An aspartate on a β-strand of coenzyme PQQ synthesis protein D (PqqD), from Humibacillus xanthopallidus, places a negative charge close to a group of leucines and valines. This stretch of sheet, with its adjoining loops, is the target site for a nanobody of 126 residues.

The target sequence is MSDDVEWGPASALSLRPVVDRLDTQDGTVVLVASGAAHRVVRLSHLGVEVLAAVGEGTTFDALEVAMLERLGPPPDGDLSRAVREAVRGLVEAGLLCVT

The starting nanobody is QVQLVESGGGPVEAGGSLRLSCAASGRTFSILFMAWFRQAPGKEREFLSVLLPRSGRASIADSVKGRFTMSRDPAKITVYLQMNGLKPEDTAVYYCAALTNVDGEVADINDVMDDWGQGTQVTVSS

Predicted starting complex, target first:
Amino acid sequence: MSDDVEWGPASALSLRPVVDRLDTQDGTVVLVASGAAHRVVRLSHLGVEVLAAVGEGTTFDALEVAMLERLGPPPDGDLSRAVREAVRGLVEAGLLCVT
Amino acid sequence: QVQLVESGGGPVEAGGSLRLSCAASGRTFSILFMAWFRQAPGKEREFLSVLLPRSGRASIADSVKGRFTMSRDPAKITVYLQMNGLKPEDTAVYYCAALTNVDGEVADINDVMDDWGQGTQVTVSS
Repeated sequence: MSDDVEWGPASALSLRPVVDRLDTQDGTVVLVASGAAHRVVRLSHLGVEVLAAVGEGTTFDALEVAMLERLGPPPDGDLSRAVREAVRGLVEAGLLCVT
Repeated sequence: QVQLVESGGGPVEAGGSLRLSCAASGRTFSILFMAWFRQAPGKEREFLSVLLPRSGRASIADSVKGRFTMSRDPAKITVYLQMNGLKPEDTAVYYCAALTNVDGEVADINDVMDDWGQGTQVTVSS
């Protein structure tokens, strides 16, 4: 279970560097280096928008506001939960850092 | 659905150089990444380098950085591994691999390559 970290609204978010990125009709694929290991990450549309909204750095609450402005409310869900789950996935993939 | 053929291996003296080639055919338009690996007898397969064929960017494993470089032929889906300063410990079968599909959100490149070549033997004598 990779969701044992609790983040508050003031938690800081920043982008981690990538080796390369490929934009395709079916989504965005990134290559991430972590020491001797390399990972390939396929970004969902939400993932792409989260990375764009983080930019040079943001906080979790500012990210939620930015995501609402970019995408509108989710059709059936809690925006905060959707964004939190996306952030968790991106942190696990090595694309975001939360402090 | 991608066929990969390595060439350029063989015997070489320590300190020497070799250039390996990997030619791709079949559904090459679906290739997301191409990579080089090697496997010495009794050892686990070792990642060496990975390249995006469309952009030409590459990442090289720390163990061979400064000695090995990876490049591509922009006119076709062919990648190369230039190996300089070869040592007996570089003796292995060298494999080319291609990733054409990424299931899910995250995949470790060492575990997810879809297509593999048959390999080419590199033997470095002391």

Residues are numbered sequentially along each chain, without an antibody numbering scheme. All structures and binding outcomes here come from computation, and none has been measured. Each trial mutates the parent, meaning the best design so far. The first parent is the starting nanobody, which the modelling cannot place on the target with confidence.

Trial 1 makes L52V in the nanobody's CDR2 and gives a large predicted gain. The nanobody now takes up a defined position, with Val52 against target Asp20 and Leu22. Valine is one carbon shorter than leucine and branches nearer the backbone, so it may fit where leucine cannot, although there is no reliable leucine complex to compare. This variant becomes the parent.

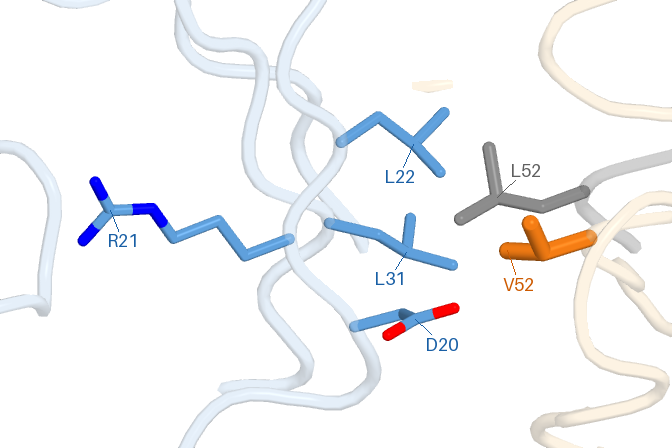
L52V is shown with target Asp20, Arg21, Leu22 and Leu31, with the old side chain gray, the new one orange and target residues blue, as in all the close-ups. Each close-up shows one of several predicted models, with close polar atoms joined by dashes; some don't hold up in repeat predictions, and the text doesn't count them.

Trial 2 introduces V50T, also in CDR2, and predicted binding is greatly reduced. In the parent, Val50 rests against target Leu31, whereas the variant has no dependable bound position. Threonine has almost the shape of valine but replaces a methyl with a hydroxyl, which suggests that the cost lies in putting a polar group against a hydrocarbon surface.

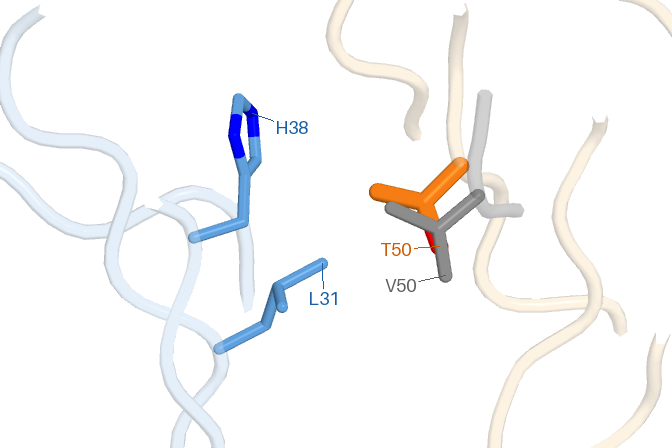
V50T is shown with target Leu31 and His38.

In trial 3, F33Y/V52K is a far poorer predicted binder, and its placement is uncertain. Phe33 of CDR1 normally lies among target Leu22, Val29, Leu31 and Val40, while Val52 meets Asp20 and Leu22. Tyrosine adds a hydroxyl to the nonpolar cluster, and lysine brings length and charge to a compact contact. Either could be responsible.

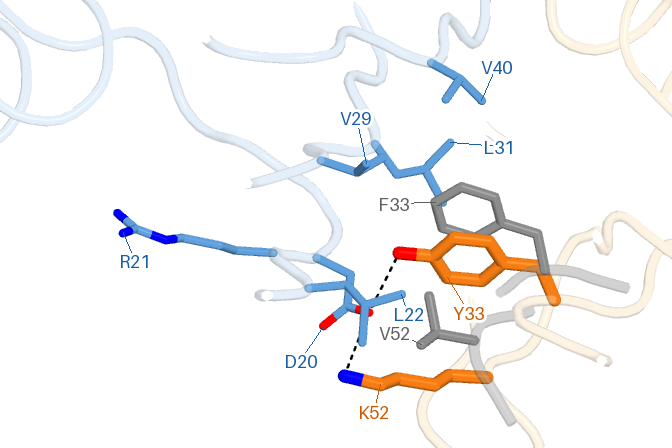
F33Y/V52K is shown with target Asp20, Arg21, Leu22, Val29, Leu31 and Val40.

Trial 4 tests F33E alone, with a large predicted loss. Glu33 still reaches target Leu31 but gives up the ring's contacts with Leu22, Val29 and Val40. A carboxylate is costly to take out of water, and these side chains offer it no polar partner. The patch appears to need a broad nonpolar surface.

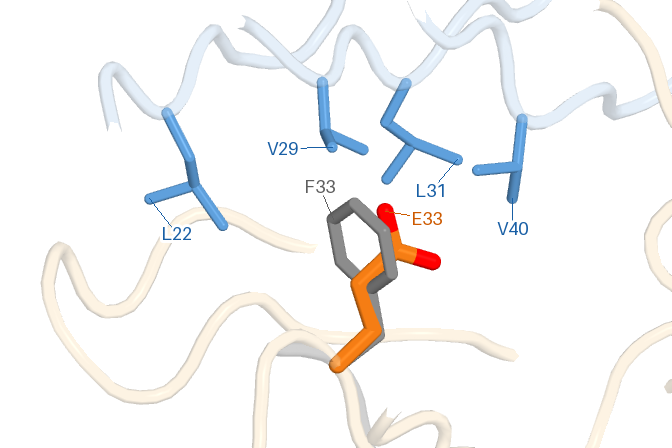
F33E is shown with target Leu22, Val29, Leu31 and Val40.

Trial 5 combines S59M/E105T, and predicted binding falls sharply. The parent's Ser59, in CDR2, touches target Val19 and His38 and hydrogen-bonds to the histidine. Glu105, in CDR3, pairs backbone to backbone with target Arg42. Methionine lacks serine's hydroxyl, while threonine could in principle keep the backbone bond. No convincing complex forms in the model, and the two effects cannot be separated.

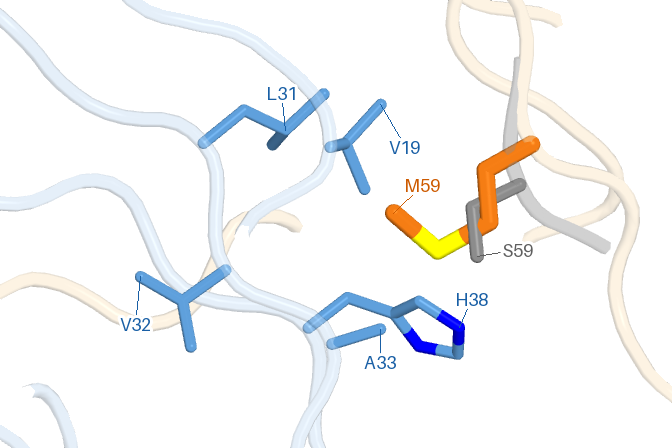
S59M, from the pair S59M/E105T, is shown with target Val19, Leu31, Val32, Ala33 and His38.

With R54Q in trial 6, predicted binding is essentially unchanged. Arg54 of CDR2 only grazes target Leu22, Asp23 and Thr24, and glutamine keeps a light touch on Leu22. Although the arginine lies near an aspartate, it forms no salt bridge, which may be why its charge is dispensable. The parent is retained.

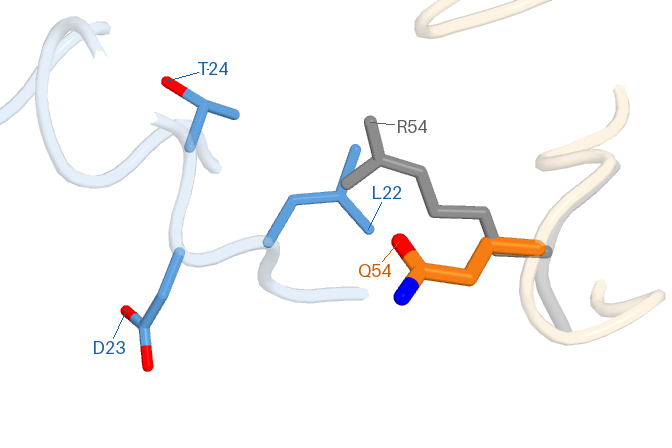
R54Q is shown with target Leu22, Asp23 and Thr24.

Trial 7 places V102P in CDR3 and yields about the same predicted binding. Val102 lies against target Val29, Val40 and Arg42. Proline keeps the valine contacts and trades packing on Arg42 for a hydrogen bond to it through the nanobody backbone. Both residues are compact and nonpolar, and the exchange seems to be even, so valine stays.

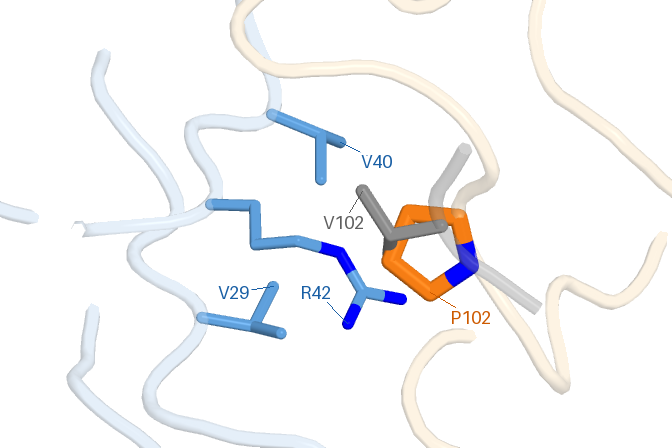
V102P is shown with target Val29, Val40 and Arg42.

S55T, the mutation in trial 8, brings neither a predicted gain nor a loss. Ser55 of CDR2 hydrogen-bonds to target Asp20, and threonine preserves that bond while adding some packing against the aspartate. The shared hydroxyl probably matters more than the extra methyl. The mutation is not kept.

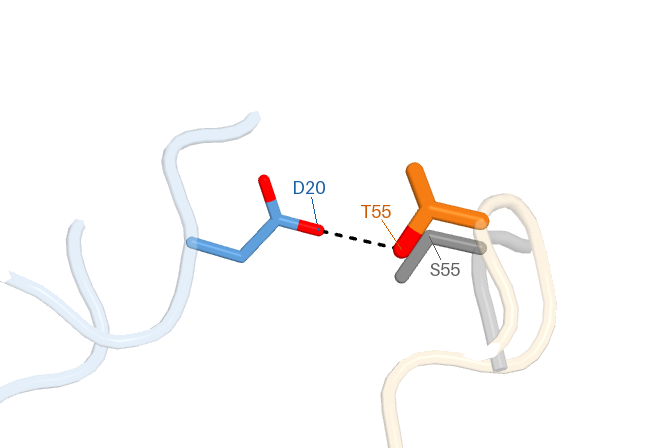
S55T is shown with target Asp20.

Trial 9 makes V106M/V112P in CDR3 and produces a large predicted loss, with no well-defined complex. In the parent, Val106 sits against target Val41, and Val112 just brushes Val40. Methionine lacks valine's strand-favoring branch, and proline restricts the backbone, so either might disturb the loop. Even a residue with little target contact may help to hold others in place.

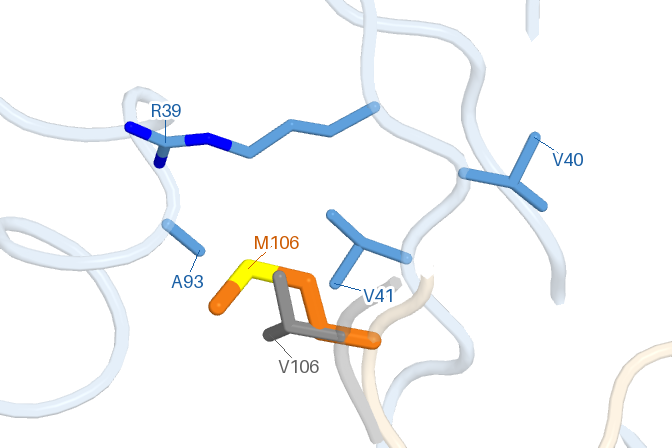
V106M, from the pair V106M/V112P, is shown with target Arg39, Val40, Val41 and Ala93.

In trial 10, L32I/S55R greatly reduces predicted binding and leaves the nanobody without a settled position. Leu32 of CDR1 had been touching target Leu22, and Ser55 bonding to Asp20. Isoleucine shifts the branch point, while arginine replaces a short hydroxyl with a long cation. Opposite charge to Asp20 is thus no guarantee of success, though the pair does not show which mutation is at fault.

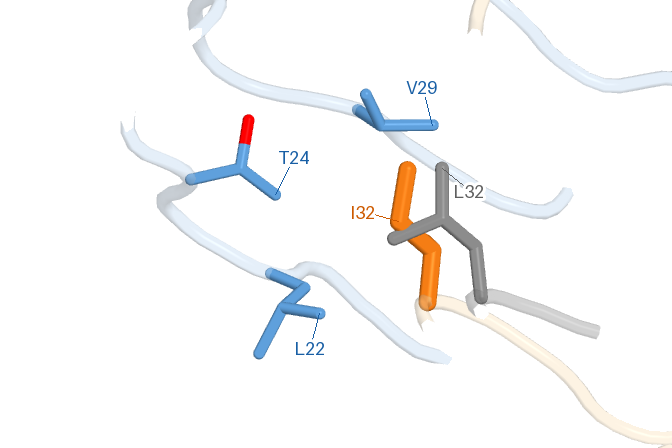
L32I, from the pair L32I/S55R, is shown with target Leu22, Thr24 and Val29.

Trial 11 substitutes V52W, and the result is a much poorer predicted binder. The fit of Val52 against target Asp20 and Leu22 gives way to an unresolved binding mode. Tryptophan offers more hydrophobic surface, but its rigid indole probably needs more room than this spot provides.

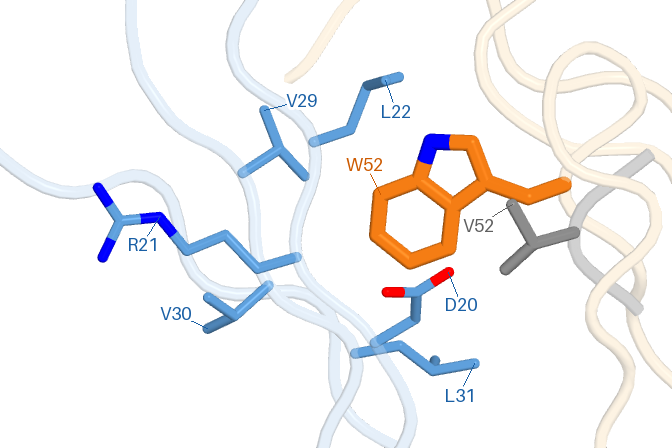
V52W is shown with target Asp20, Arg21, Leu22, Val29, Val30 and Leu31.

Trial 12 pairs V52L/V106I and shows a large predicted loss. The parent's valines contact target Asp20 and Leu22 from position 52 and Val41 from position 106, but the variant cannot be placed reliably. The starting nanobody, which also has Leu52, behaves the same way. The reversion may therefore be enough to explain the result, and little can be concluded about Ile106.

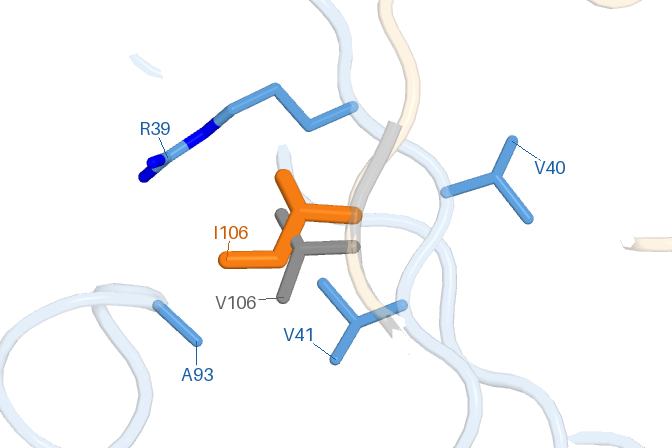
V106I, from the pair V52L/V106I, is shown with target Arg39, Val40, Val41 and Ala93.

Trial 13 introduces A107S in CDR3, and predicted binding is improved. Alanine and serine both make a backbone-to-backbone hydrogen bond with target Val40, of the kind that joins neighboring β-strands. No new contact appears, so the contacts leave the gain unexplained. The new parent carries L52V/A107S.

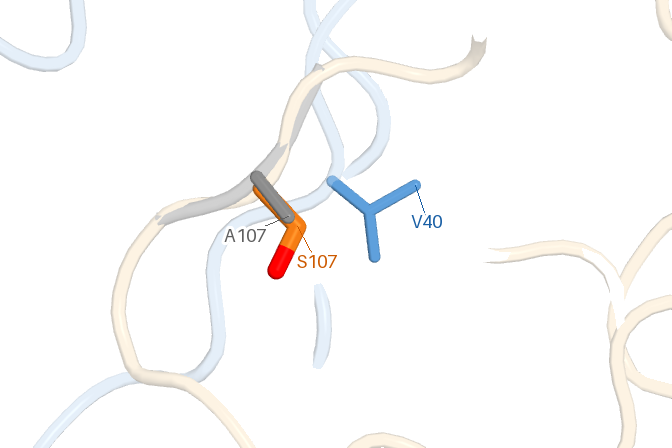
A107S is shown with target Val40.

Trial 14 adds N101R/D103L in CDR3 and gives a predicted gain. Asn101 has no persistent target contact, whereas Arg101 reaches a target loop, lying against Gln25 and Asp26 and forming a salt bridge with Asp26. Position 103 keeps its backbone hydrogen bond to target Arg42, and the backbones of nanobody Val102 and Gly104 now bond to that arginine too. The salt bridge is a plausible contributor, as is a better-seated loop, but neither mutation is tested alone. Both pass into the parent.

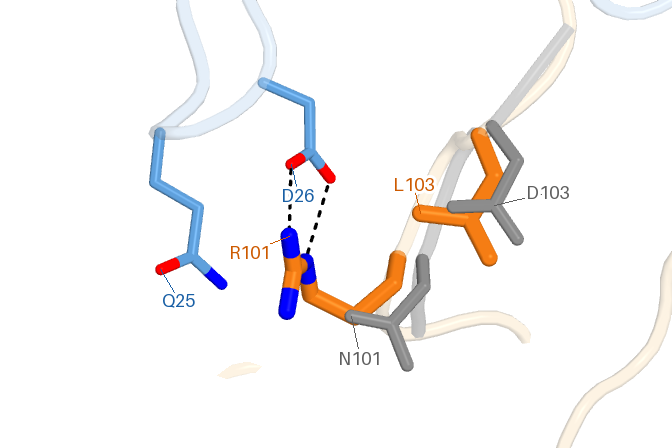
N101R/D103L is shown with target Gln25 and Asp26.

In trial 15, V52R is a poorer predicted binder. Arginine keeps valine's contact with target Leu22 and forms a salt bridge with Asp20, but its neighbors are disturbed. Nanobody Ser55 loses its hydrogen bond to Asp20, and Phe33 now touches Asp20 while leaving target Val29 and Val40. The long, flexible side chain is apparently accommodated at the expense of interactions worth more than the new ion pair.

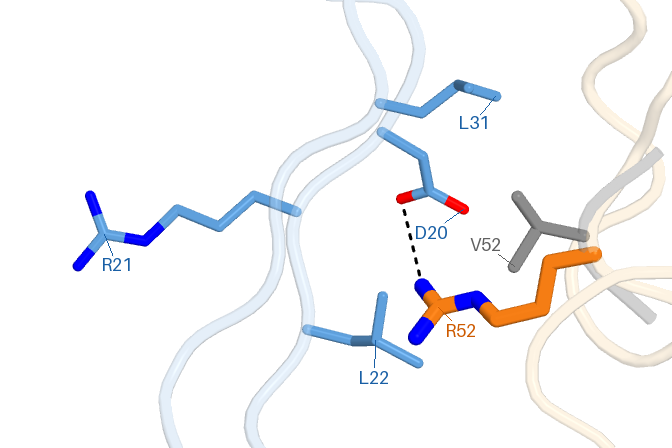
V52R is shown with target Asp20, Arg21, Leu22 and Leu31.

Trial 16 makes S55A, and predicted binding is greatly reduced. Without the hydroxyl, the hydrogen bond to target Asp20 shrinks to a faint contact. Nanobody Arg57 also loses its packing and salt bridge with Asp20, and Arg101 comes away from target Gln25. Since threonine is tolerated here and alanine is not, the hydroxyl seems to organize the interactions around the aspartate.

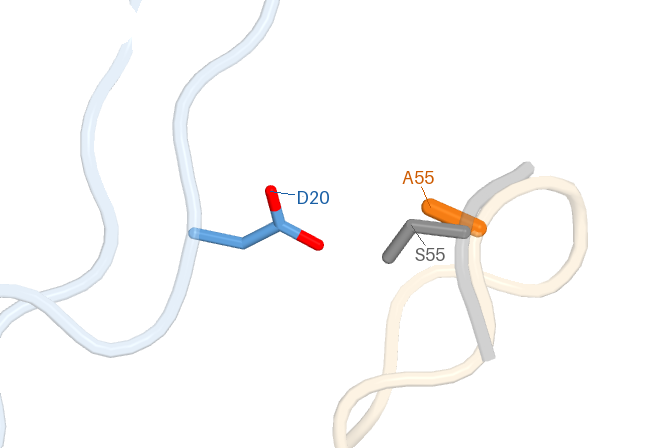
S55A is shown with target Asp20.

R57K in trial 17 leaves predicted binding about where it was. Like arginine, lysine at this CDR2 position lies along target Val19 and Asp20 and forms a salt bridge with Asp20. A long side chain ending in a positive charge appears sufficient. The parent keeps Arg57.

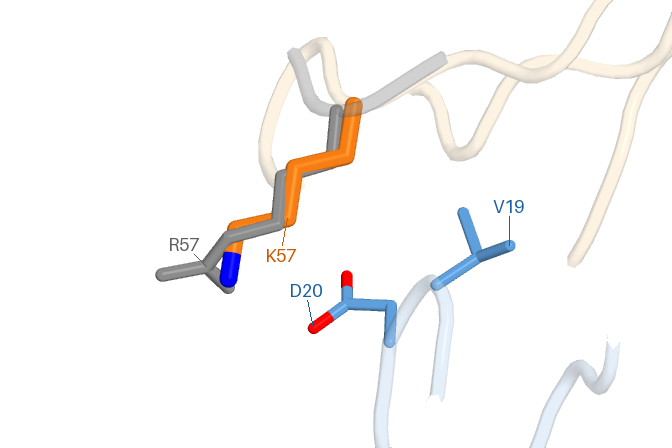
R57K is shown with target Val19 and Asp20.

Trial 18 tests S107D, with no appreciable change in predicted binding. The backbone pairing with target Val40 persists, as it does with alanine and serine. That bond does not use the side chain, which may be why a charge is tolerated. Ser107 is retained.

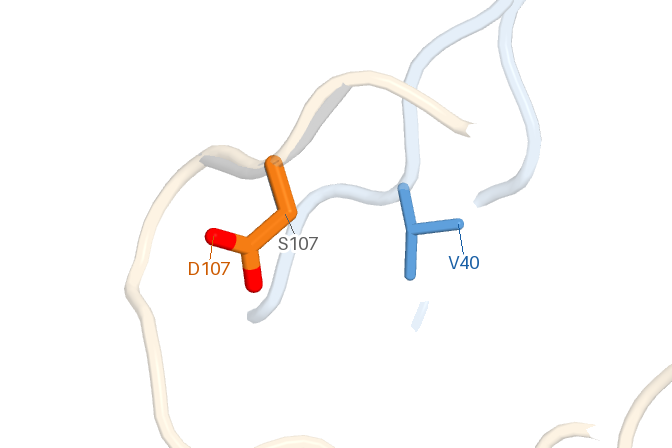
S107D is shown with target Val40.

The best design overall is the parent from trial 14, L52V/N101R/D103L/A107S. It is a far better predicted binder than the starting nanobody, although its modelled interface is only moderately certain.

Its sequence is QVQLVESGGGPVEAGGSLRLSCAASGRTFSILFMAWFRQAPGKEREFLSVLVPRSGRASIADSVKGRFTMSRDPAKITVYLQMNGLKPEDTAVYYCAALTRVLGEVSDINDVMDDWGQGTQVTVSS

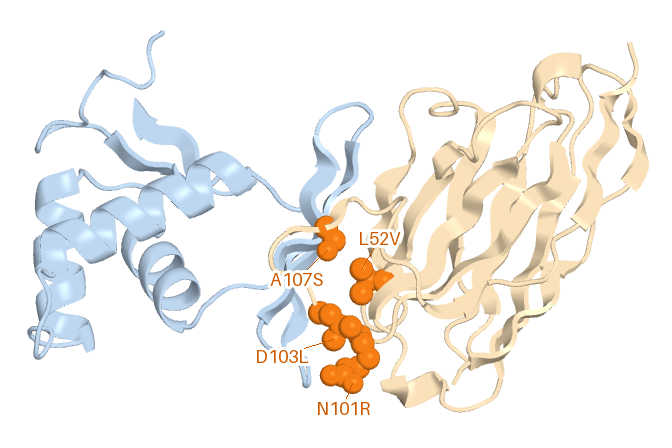
The whole final complex is shown with the target pale blue, the nanobody pale orange and the side chains that differ from the start as orange spheres.

The predictions favor a binder that covers the target's Leu22, Val29, Leu31 and Val40 with nonpolar side chains. Phe33 spans this patch, supported by Leu32, Val50, Leu99 and a compact valine or proline at 102. Valine is the best residue tried at nanobody position 52. Around target Asp20, the preferred arrangement is a small hydroxyl-bearing residue at 55 and arginine or lysine at 57, with Ser59 bonding to target His38 nearby.

CDR3 supplies the other part of the modelled interface. The backbones of Glu105, Ser107 and Ile109 pair with target Arg42, Val40 and His38, respectively, while Val106 rests on Val41. Serine or aspartate suits position 107, and Arg101, favored together with Leu103, extends the contact to target Asp26. The changes to avoid, on these predictions, are a polar residue at 50, a charge at 33, a larger side chain at 52 and loss of the hydroxyl at 55. A new salt bridge is unlikely to help if it displaces the packing and hydrogen bonds around it.